Q: What is the target, and where is its site?

A: It is a phage tail assembly protein from Pseudomonas, possibly just one domain. The site is formed mostly by helices, with a few loop residues.

Q: The target sequence is: MNQATVKKVPAWLSLSALAAVVTLTRPSNANGVLVETFTLRAPVVREVRAADKASNGDEEQRELMLFAGLAEVGVKDLEGLKLTDYRRVQAAYSHLVPETDYTNEMPSWLSVTTDQAVVTLSCPSEINGVSVDTLALRSPTVGDVRAANRDAAGDAEQRELVLFASLAGAPIADLEGLKLVDFNRLQAGYFRMDQDDGI

The starting binder, a nanobody, is: QLQLVESGGGLVQPGGSLRLSCEASGFTDSIPIMGWYRQAPGKQRELVAFIALFYNKGYADSVKGRFTISRDNAKNTVYLQMNSLRPEDTAIYYCAATAQLDDPLKTYWGKGTPVTVSS

Modelled complex:
């Protein structure tokens, strides 16, 4: 865990790599049952993309749909939460998907060379039928970028998925199955390779 | 060539709200990280908020809970909703696009939009 991004975990939050359990300040309805906790699983890329598409640019609806899916409850169940309890859910999500470090310092999970960026994954993932702890993106060529632009037909998120799939030598579906935090690590690696340092 | 055009700045009383907009054009081969920086008189430019693809966003501690960054991909526009404004939020606010948030040599900048919180 990167020390610079670690925050104290509140007493009402139980956190693991795969999920966050939120203790509510008062019981609330979830799927027809009164509950004292909400459990959110860590999102994968596919889930975030689905919520974005279904919400059609409505940021508040996107968050509600995403959280409902992660907690396996209905949007109405989230709307029924006391506001302070909803804020606990938001905080839980931010612990599951911590801010990506885009500073000048090379993160401990990133190694960039002339030819590739290698990221250490926060947890093992299946790529090409094999469980891996790291994932590499080779340096893009002009051809790689042009092909991704053509295949994505104006969908910027699809373009990034197509491009990263090509650079990783992996199916798009495998990238969509990555934990969101790990996809964010790939973005950071790509952006660092894309920079001309003038040397 | 990436171009960034800001709007929405102005004069506001403490406790008030403003919404900044940044329209980006000229996306090329890079996948931008977009964000807002601010610079108060006599201070260094500091990151306020950033947003990247796939709902990847973050905030400076001084604005968490008061400011919200969002993106409208259909319009290539990034917004900063600023609530509960304080005099210390007074600054010129700059829209930026970069892969490294604290490396200005690799950052594309807007011209800035001034925000004054008067008391």
């Amino acid at each position: 865990m990167n020390q610079a991004t670690v925050k104290k975990v509140p007493a009402w939050l139980s956190l693991s790599a795969l999920a966050a359990v939120v203790t509510l300040t008062r019981p609330s309805n979830a799927n027809g049952v009164l509950v004292e906790t909400f459990t959110l699983r860590a999102p994968v890329v596919r889930e975030v993309r689905a919520a974005d598409k279904a919400s059609n640019g409505d940021e508040e609806q996107r968050e509600l749909m995403l959280f409902a899916g992660l907690a396996e409850v209905g949007v109405k169940d989230l709307e029924g939460l006391k506001l302070t309890d909803y804020r606990r859910v938001q905080a839980a999500y931010s612990h599951l998907v911590p801010e990506t470090d885009y500073t000048n310092e090379m993160p401990s999970w990133l190694s960039v060379t002339t030819d590739q960026a290698v990221v250490t994954l926060s947890c093992p993932s299946e790529i090409n039928g094999v469980s891996v702890d790291t994932l590499a993106l080779r340096s893009p060529t002009v051809g790689d970028v042009r092909a991704a632009n053509r295949d994505a037909a104006g969908d910027a998120e699809q373009r990034e998925l197509v491009l990263f799939a090509s650079l990783a030598g992996a199916p798009i579906a495998d990238l969509e199955g990555l934990k969101l935090v790990d996809f964010n690590r790939l973005q950071a690696g790509y952006f660092r390779m894309d920079q001309d340092d003038g040397i | 060539q990436l171009q960034l055009v800001e709007s929405g700045g102005g004069l506001v009383q403490p406790g008030g709200s403003l919404r900044l907009s940044c329209e980006a054009s000229g996306f090329t081969d890079s996948i931008p990280i977009m964000g807002w920086y601010r610079q108060a008189p006599g201070k260094q430019r500091e990151l306020v908020a950033f947003i990247a693809l796939f709902y990847n966003k973050g905030y400076a501690d001084s604005v968490k809970g008061r400011f919200t960054i969002s993106r409208d991909n259909a319009k290539n526009t990034v917004y900063l909703q600023m609530n509960s404004l304080r005099p210390e939020d007074t600054a010129i606010y700059y829209c930026a696009a970069t892969a490294q948030l604290d490396d200005p040599l690799k950052t594309y900048w807007g011209k800035g939009t001034p925000v004054t919180v008067s008391s």

Numbering is sequential along each chain, with no antibody scheme, and all mutations are in the binder. How firm is the evidence?

A: The structures and binding effects are a model's predictions, presumably reasonable but not measured.

Q: Does tyrosine in place of Phe54, in the CDR2 loop, make this binder stickier?

A: The starting design cannot be placed reliably on the target, so its contacts are unknown. The variant is predicted to be less sticky, and its placement is also uncertain.

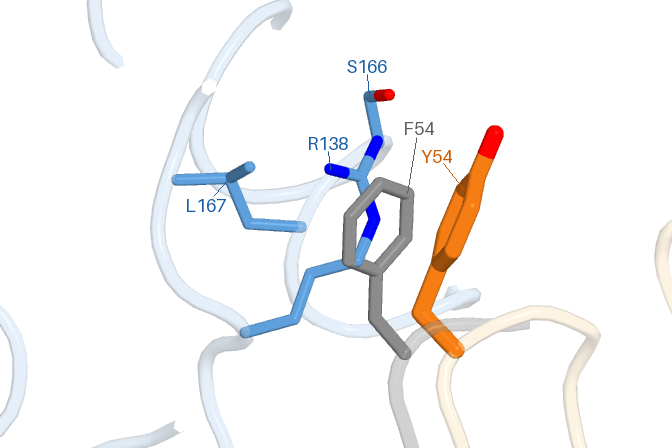
Tyrosine (orange) in place of Phe54 (gray, overlaid on the variant's pose), with target Arg138, Ser166 and Leu167 in blue. The close-ups each come from a single predicted structure, whose polar contacts are dashed; only those that persist from model to model count as bonds in the text.

Q: Can you tell me whether arginine in place of Phe54 damages the interface?

A: Yes, predicted binding suffers. The charged side chain brings no dependable pose.

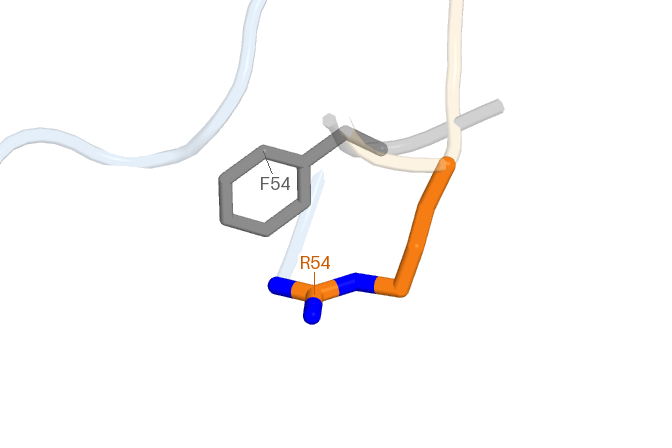
Arginine in place of Phe54, with the old binder overlaid and no target residue near enough to draw.

Q: What does lysine in place of Phe54 do to the strength of the complex?

A: It weakens the modelled complex, which remains poorly defined.

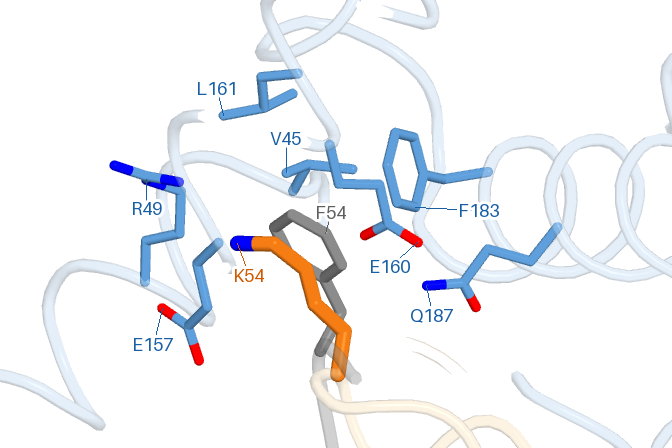
Lysine in place of Phe54, with target Val45, Arg49, Glu157 and Phe183.

Q: Should I expect valine in place of Phe54 to boost binding?

A: No, expect a decline. This small, branched residue leaves the pose unsettled too.

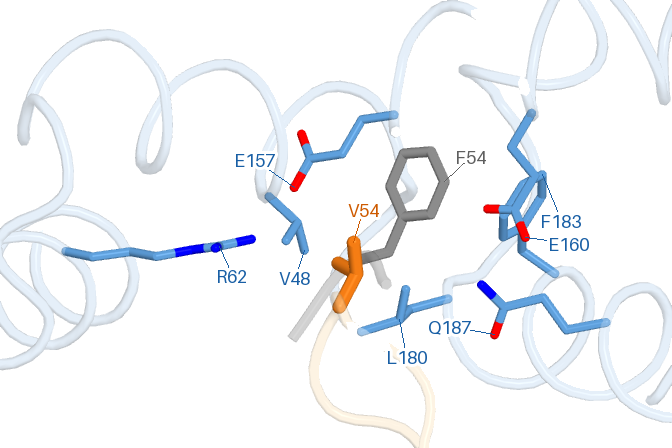
Valine in place of Phe54, with target Val48, Leu180 and Phe183.

Q: Would glycine in place of Tyr55, also in CDR2, be worth keeping?

A: No, computed binding declines, with no trustworthy contacts to explain why. The starting sequence remains the working design.

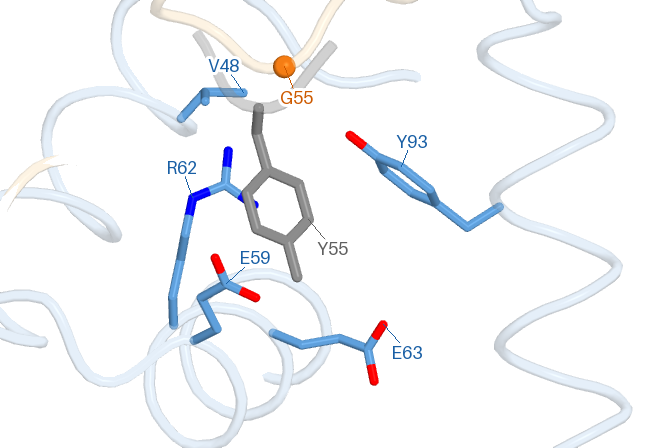
Glycine in place of Tyr55, with target Val48, Glu59 and Arg62.

Q: Does alanine in place of Ile33, in CDR1, make the binder stickier?

A: Ile33's contacts are unknown, but yes, the variant is predicted to be stickier. The binder now takes a definite position, with Ala33 against target Phe191. Perhaps a methyl group fits beside that ring where isoleucine is too bulky. This becomes the working design.

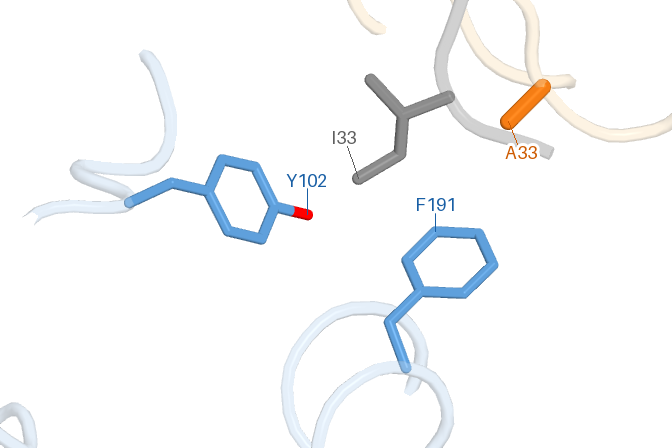
Alanine in place of Ile33, with target Tyr102 and Phe191.

Q: Does aspartate in place of Gln100, in CDR3, damage the interface?

A: Gln100 lies against target Tyr190 and hydrogen-bonds to it. Predicted binding suffers badly, and the pose becomes unreliable. Aspartate may be too short for that contact, and it puts a charge where a neutral amide sits.

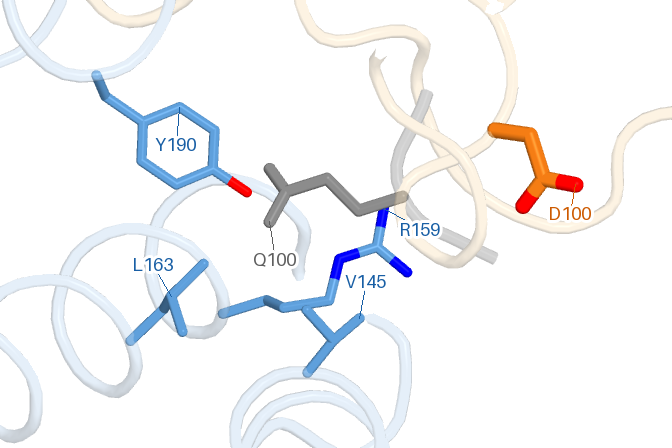
Aspartate in place of Gln100, with target Val145, Arg159 and Tyr190.

Q: What does asparagine in place of Tyr55 do to the complex?

A: Tyr55 rests on target Asp52 and Arg62, hydrogen-bonding to the aspartate. The mutation greatly weakens the modelled complex, leaving no clear arrangement. Asparagine can form hydrogen bonds, but probably lacks the ring's reach and packing surface, as does glycine.

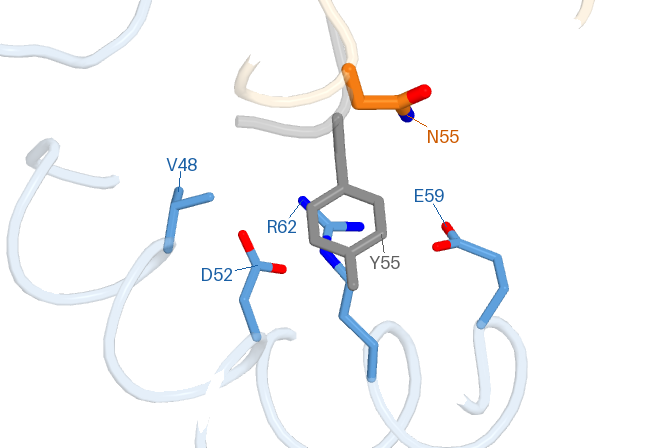
Asparagine in place of Tyr55, with target Asp52 and Arg62.

Q: With Ala33 present, should I expect tyrosine in place of Phe54 to boost binding?

A: Here Phe54 nestles among target Val45, Arg49, Glu157, Leu161 and Phe183, its backbone hydrogen-bonded to Glu157. Expect a steep decline and an uncertain pose. This partly hydrophobic pocket may have neither room nor a partner for the added hydroxyl.

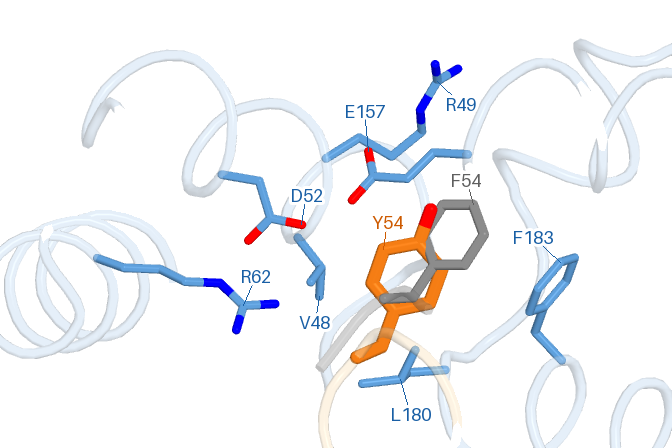
Tyrosine in place of Phe54, with target Arg49, Glu157 and Phe183.

Q: Would valine in place of Ala52, in CDR2, be worth keeping?

A: Ala52 only grazes target Gln187, yet predicted binding falls sharply with valine, and the placement becomes doubtful. That light contact hardly explains the loss, though a branched side chain might crowd the interface or distort the loop.

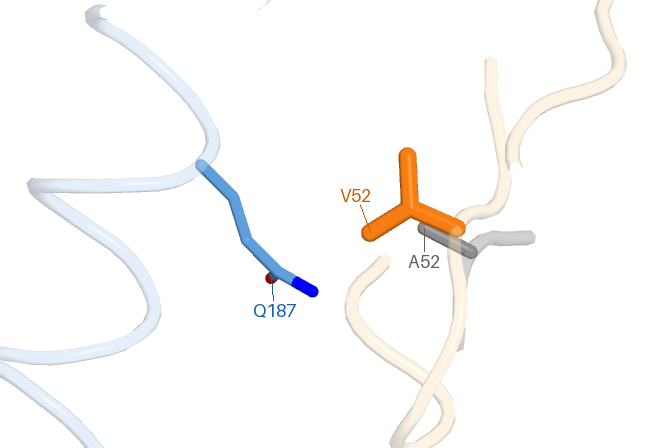
Valine in place of Ala52, with target Gln187.

Q: Does isoleucine in place of Phe54 make the binder stickier?

A: It removes the ring from the pocket by target Leu161 and Phe183, and the prediction is far less sticky, with no settled pose. Since every replacement tried here fares worse, the pocket seems to need phenylalanine's flat shape as well as its hydrophobicity.

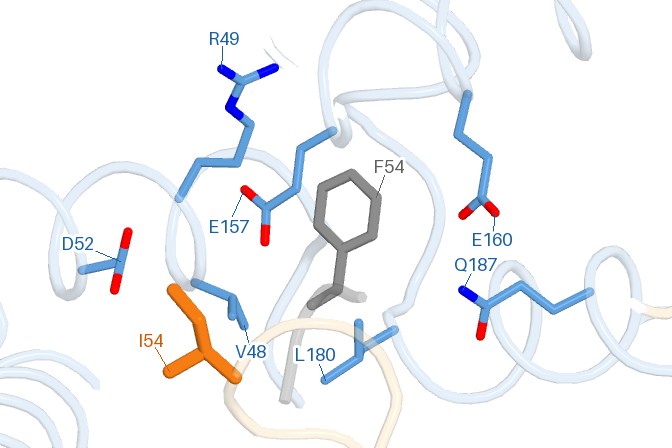
Isoleucine in place of Phe54, overlaid on the earlier pose, with target Arg49, Glu157 and Glu160.

Q: Does glutamate in place of Asp29, in CDR1, damage the interface?

A: Asp29 just brushes target Gly154 and Arg159, and predicted binding holds about level after the mutation. Glutamate adds a salt bridge to target Arg159 and a hydrogen bond to target Asn149, but the cost of shedding water and ordering a longer side chain may cancel them. The working design keeps Asp29 and still carries only the Ala33 mutation.

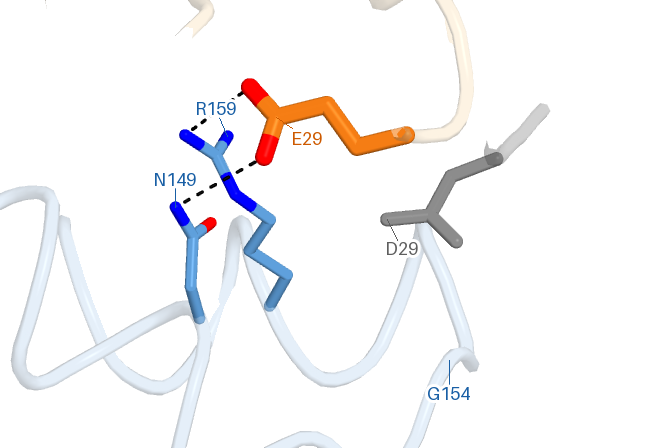
Glutamate in place of Asp29, with target Asn149, Gly154 and Arg159.

Q: What does glycine in place of Pro104, in CDR3, do to the complex?

A: Pro104 sits against target Val142. Replacing it strengthens the modelled complex, although glycine itself only skims target Asp194. Binder Asp102 gains packing and a salt bridge with target Arg146, and binder Gln100 meets target Arg159. Meanwhile, binder Thr98 leaves target Phe191, and binder Leu101 loses a backbone hydrogen bond to target Asn149. Flexibility plausibly lets the loop settle better overall. Gly104 joins the working design.

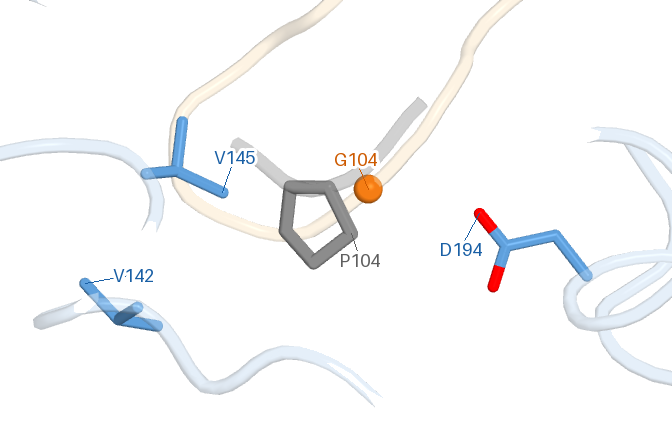
Glycine in place of Pro104, with target Val142, Val145 and Asp194.

Q: Should I expect isoleucine in place of Asp102 to boost binding?

A: Asp102 makes that salt bridge with target Arg146, but expect little change. Isoleucine leans on target Val142 instead, apparently an even trade of charge pairing for hydrophobic contact. Asp102 stays.

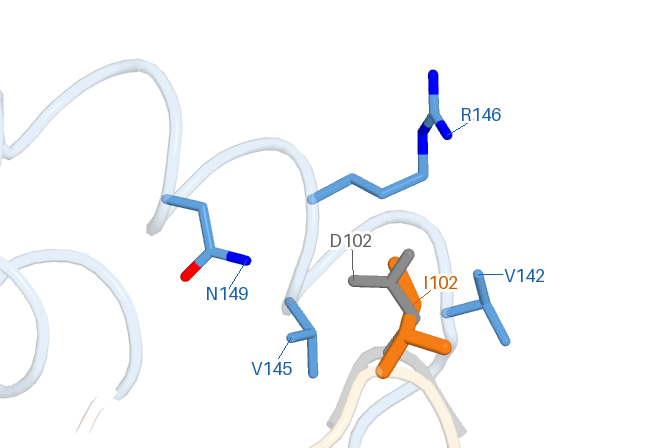
Isoleucine in place of Asp102, with target Val142 and Arg146.

Q: Would valine in place of Pro32, in CDR1, be worth keeping?

A: Pro32 touches target Phe191. Predicted binding improves with valine, so it is kept. Val32 retains that contact, while binder Asp29 and Ser30 gain backbone hydrogen bonds to target Arg159, which no longer packs against binder Gln100. Removing proline's constraint may free the loop to make those bonds.

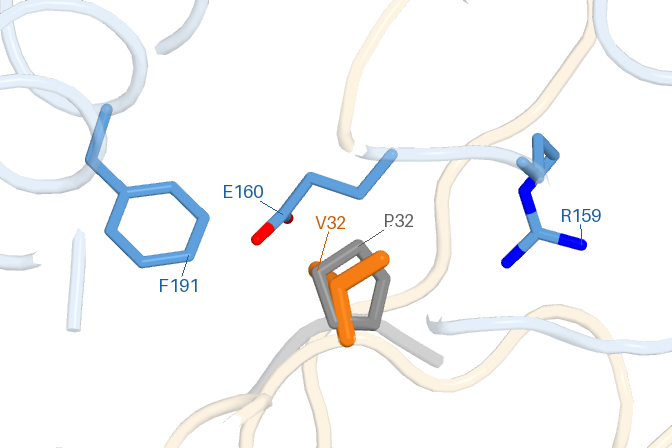
Valine in place of Pro32, with target Arg159, Glu160 and Phe191.

Q: Which design is best overall?

A: The one combining Val32, Ala33 and Gly104. It is predicted to bind far better than the start, with a confidently modelled interface.

Its sequence is: QLQLVESGGGLVQPGGSLRLSCEASGFTDSIVAMGWYRQAPGKQRELVAFIALFYNKGYADSVKGRFTISRDNAKNTVYLQMNSLRPEDTAIYYCAATAQLDDGLKTYWGKGTPVTVSS

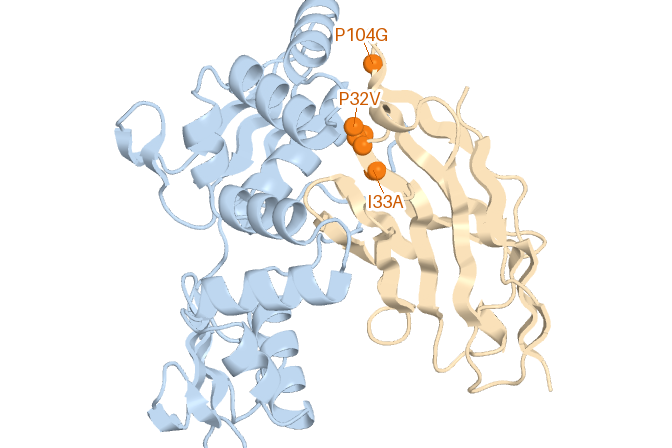
The final complex, with the target pale blue, the binder pale orange and the mutated side chains as orange spheres.

Q: What does this target want from a binder?

A: The predictions favor binder Phe54 in the pocket by target Leu161 and Phe183, binder Tyr55 reaching target Asp52, and binder Gln100 against target Tyr190. Beside target Phe191, they favor small alanines at binder positions 33 and 52. Valine at 32 and glycine at 104 are preferred to proline, probably because they let neighboring residues make polar contacts.

Binder position 29 accepts either acidic residue, and 102 accepts aspartate or isoleucine, so an extra salt bridge need not improve predicted binding. The changes to avoid are branched bulk at 33 or 52, replacing Phe54, removing the ring at 55, and aspartate at 100.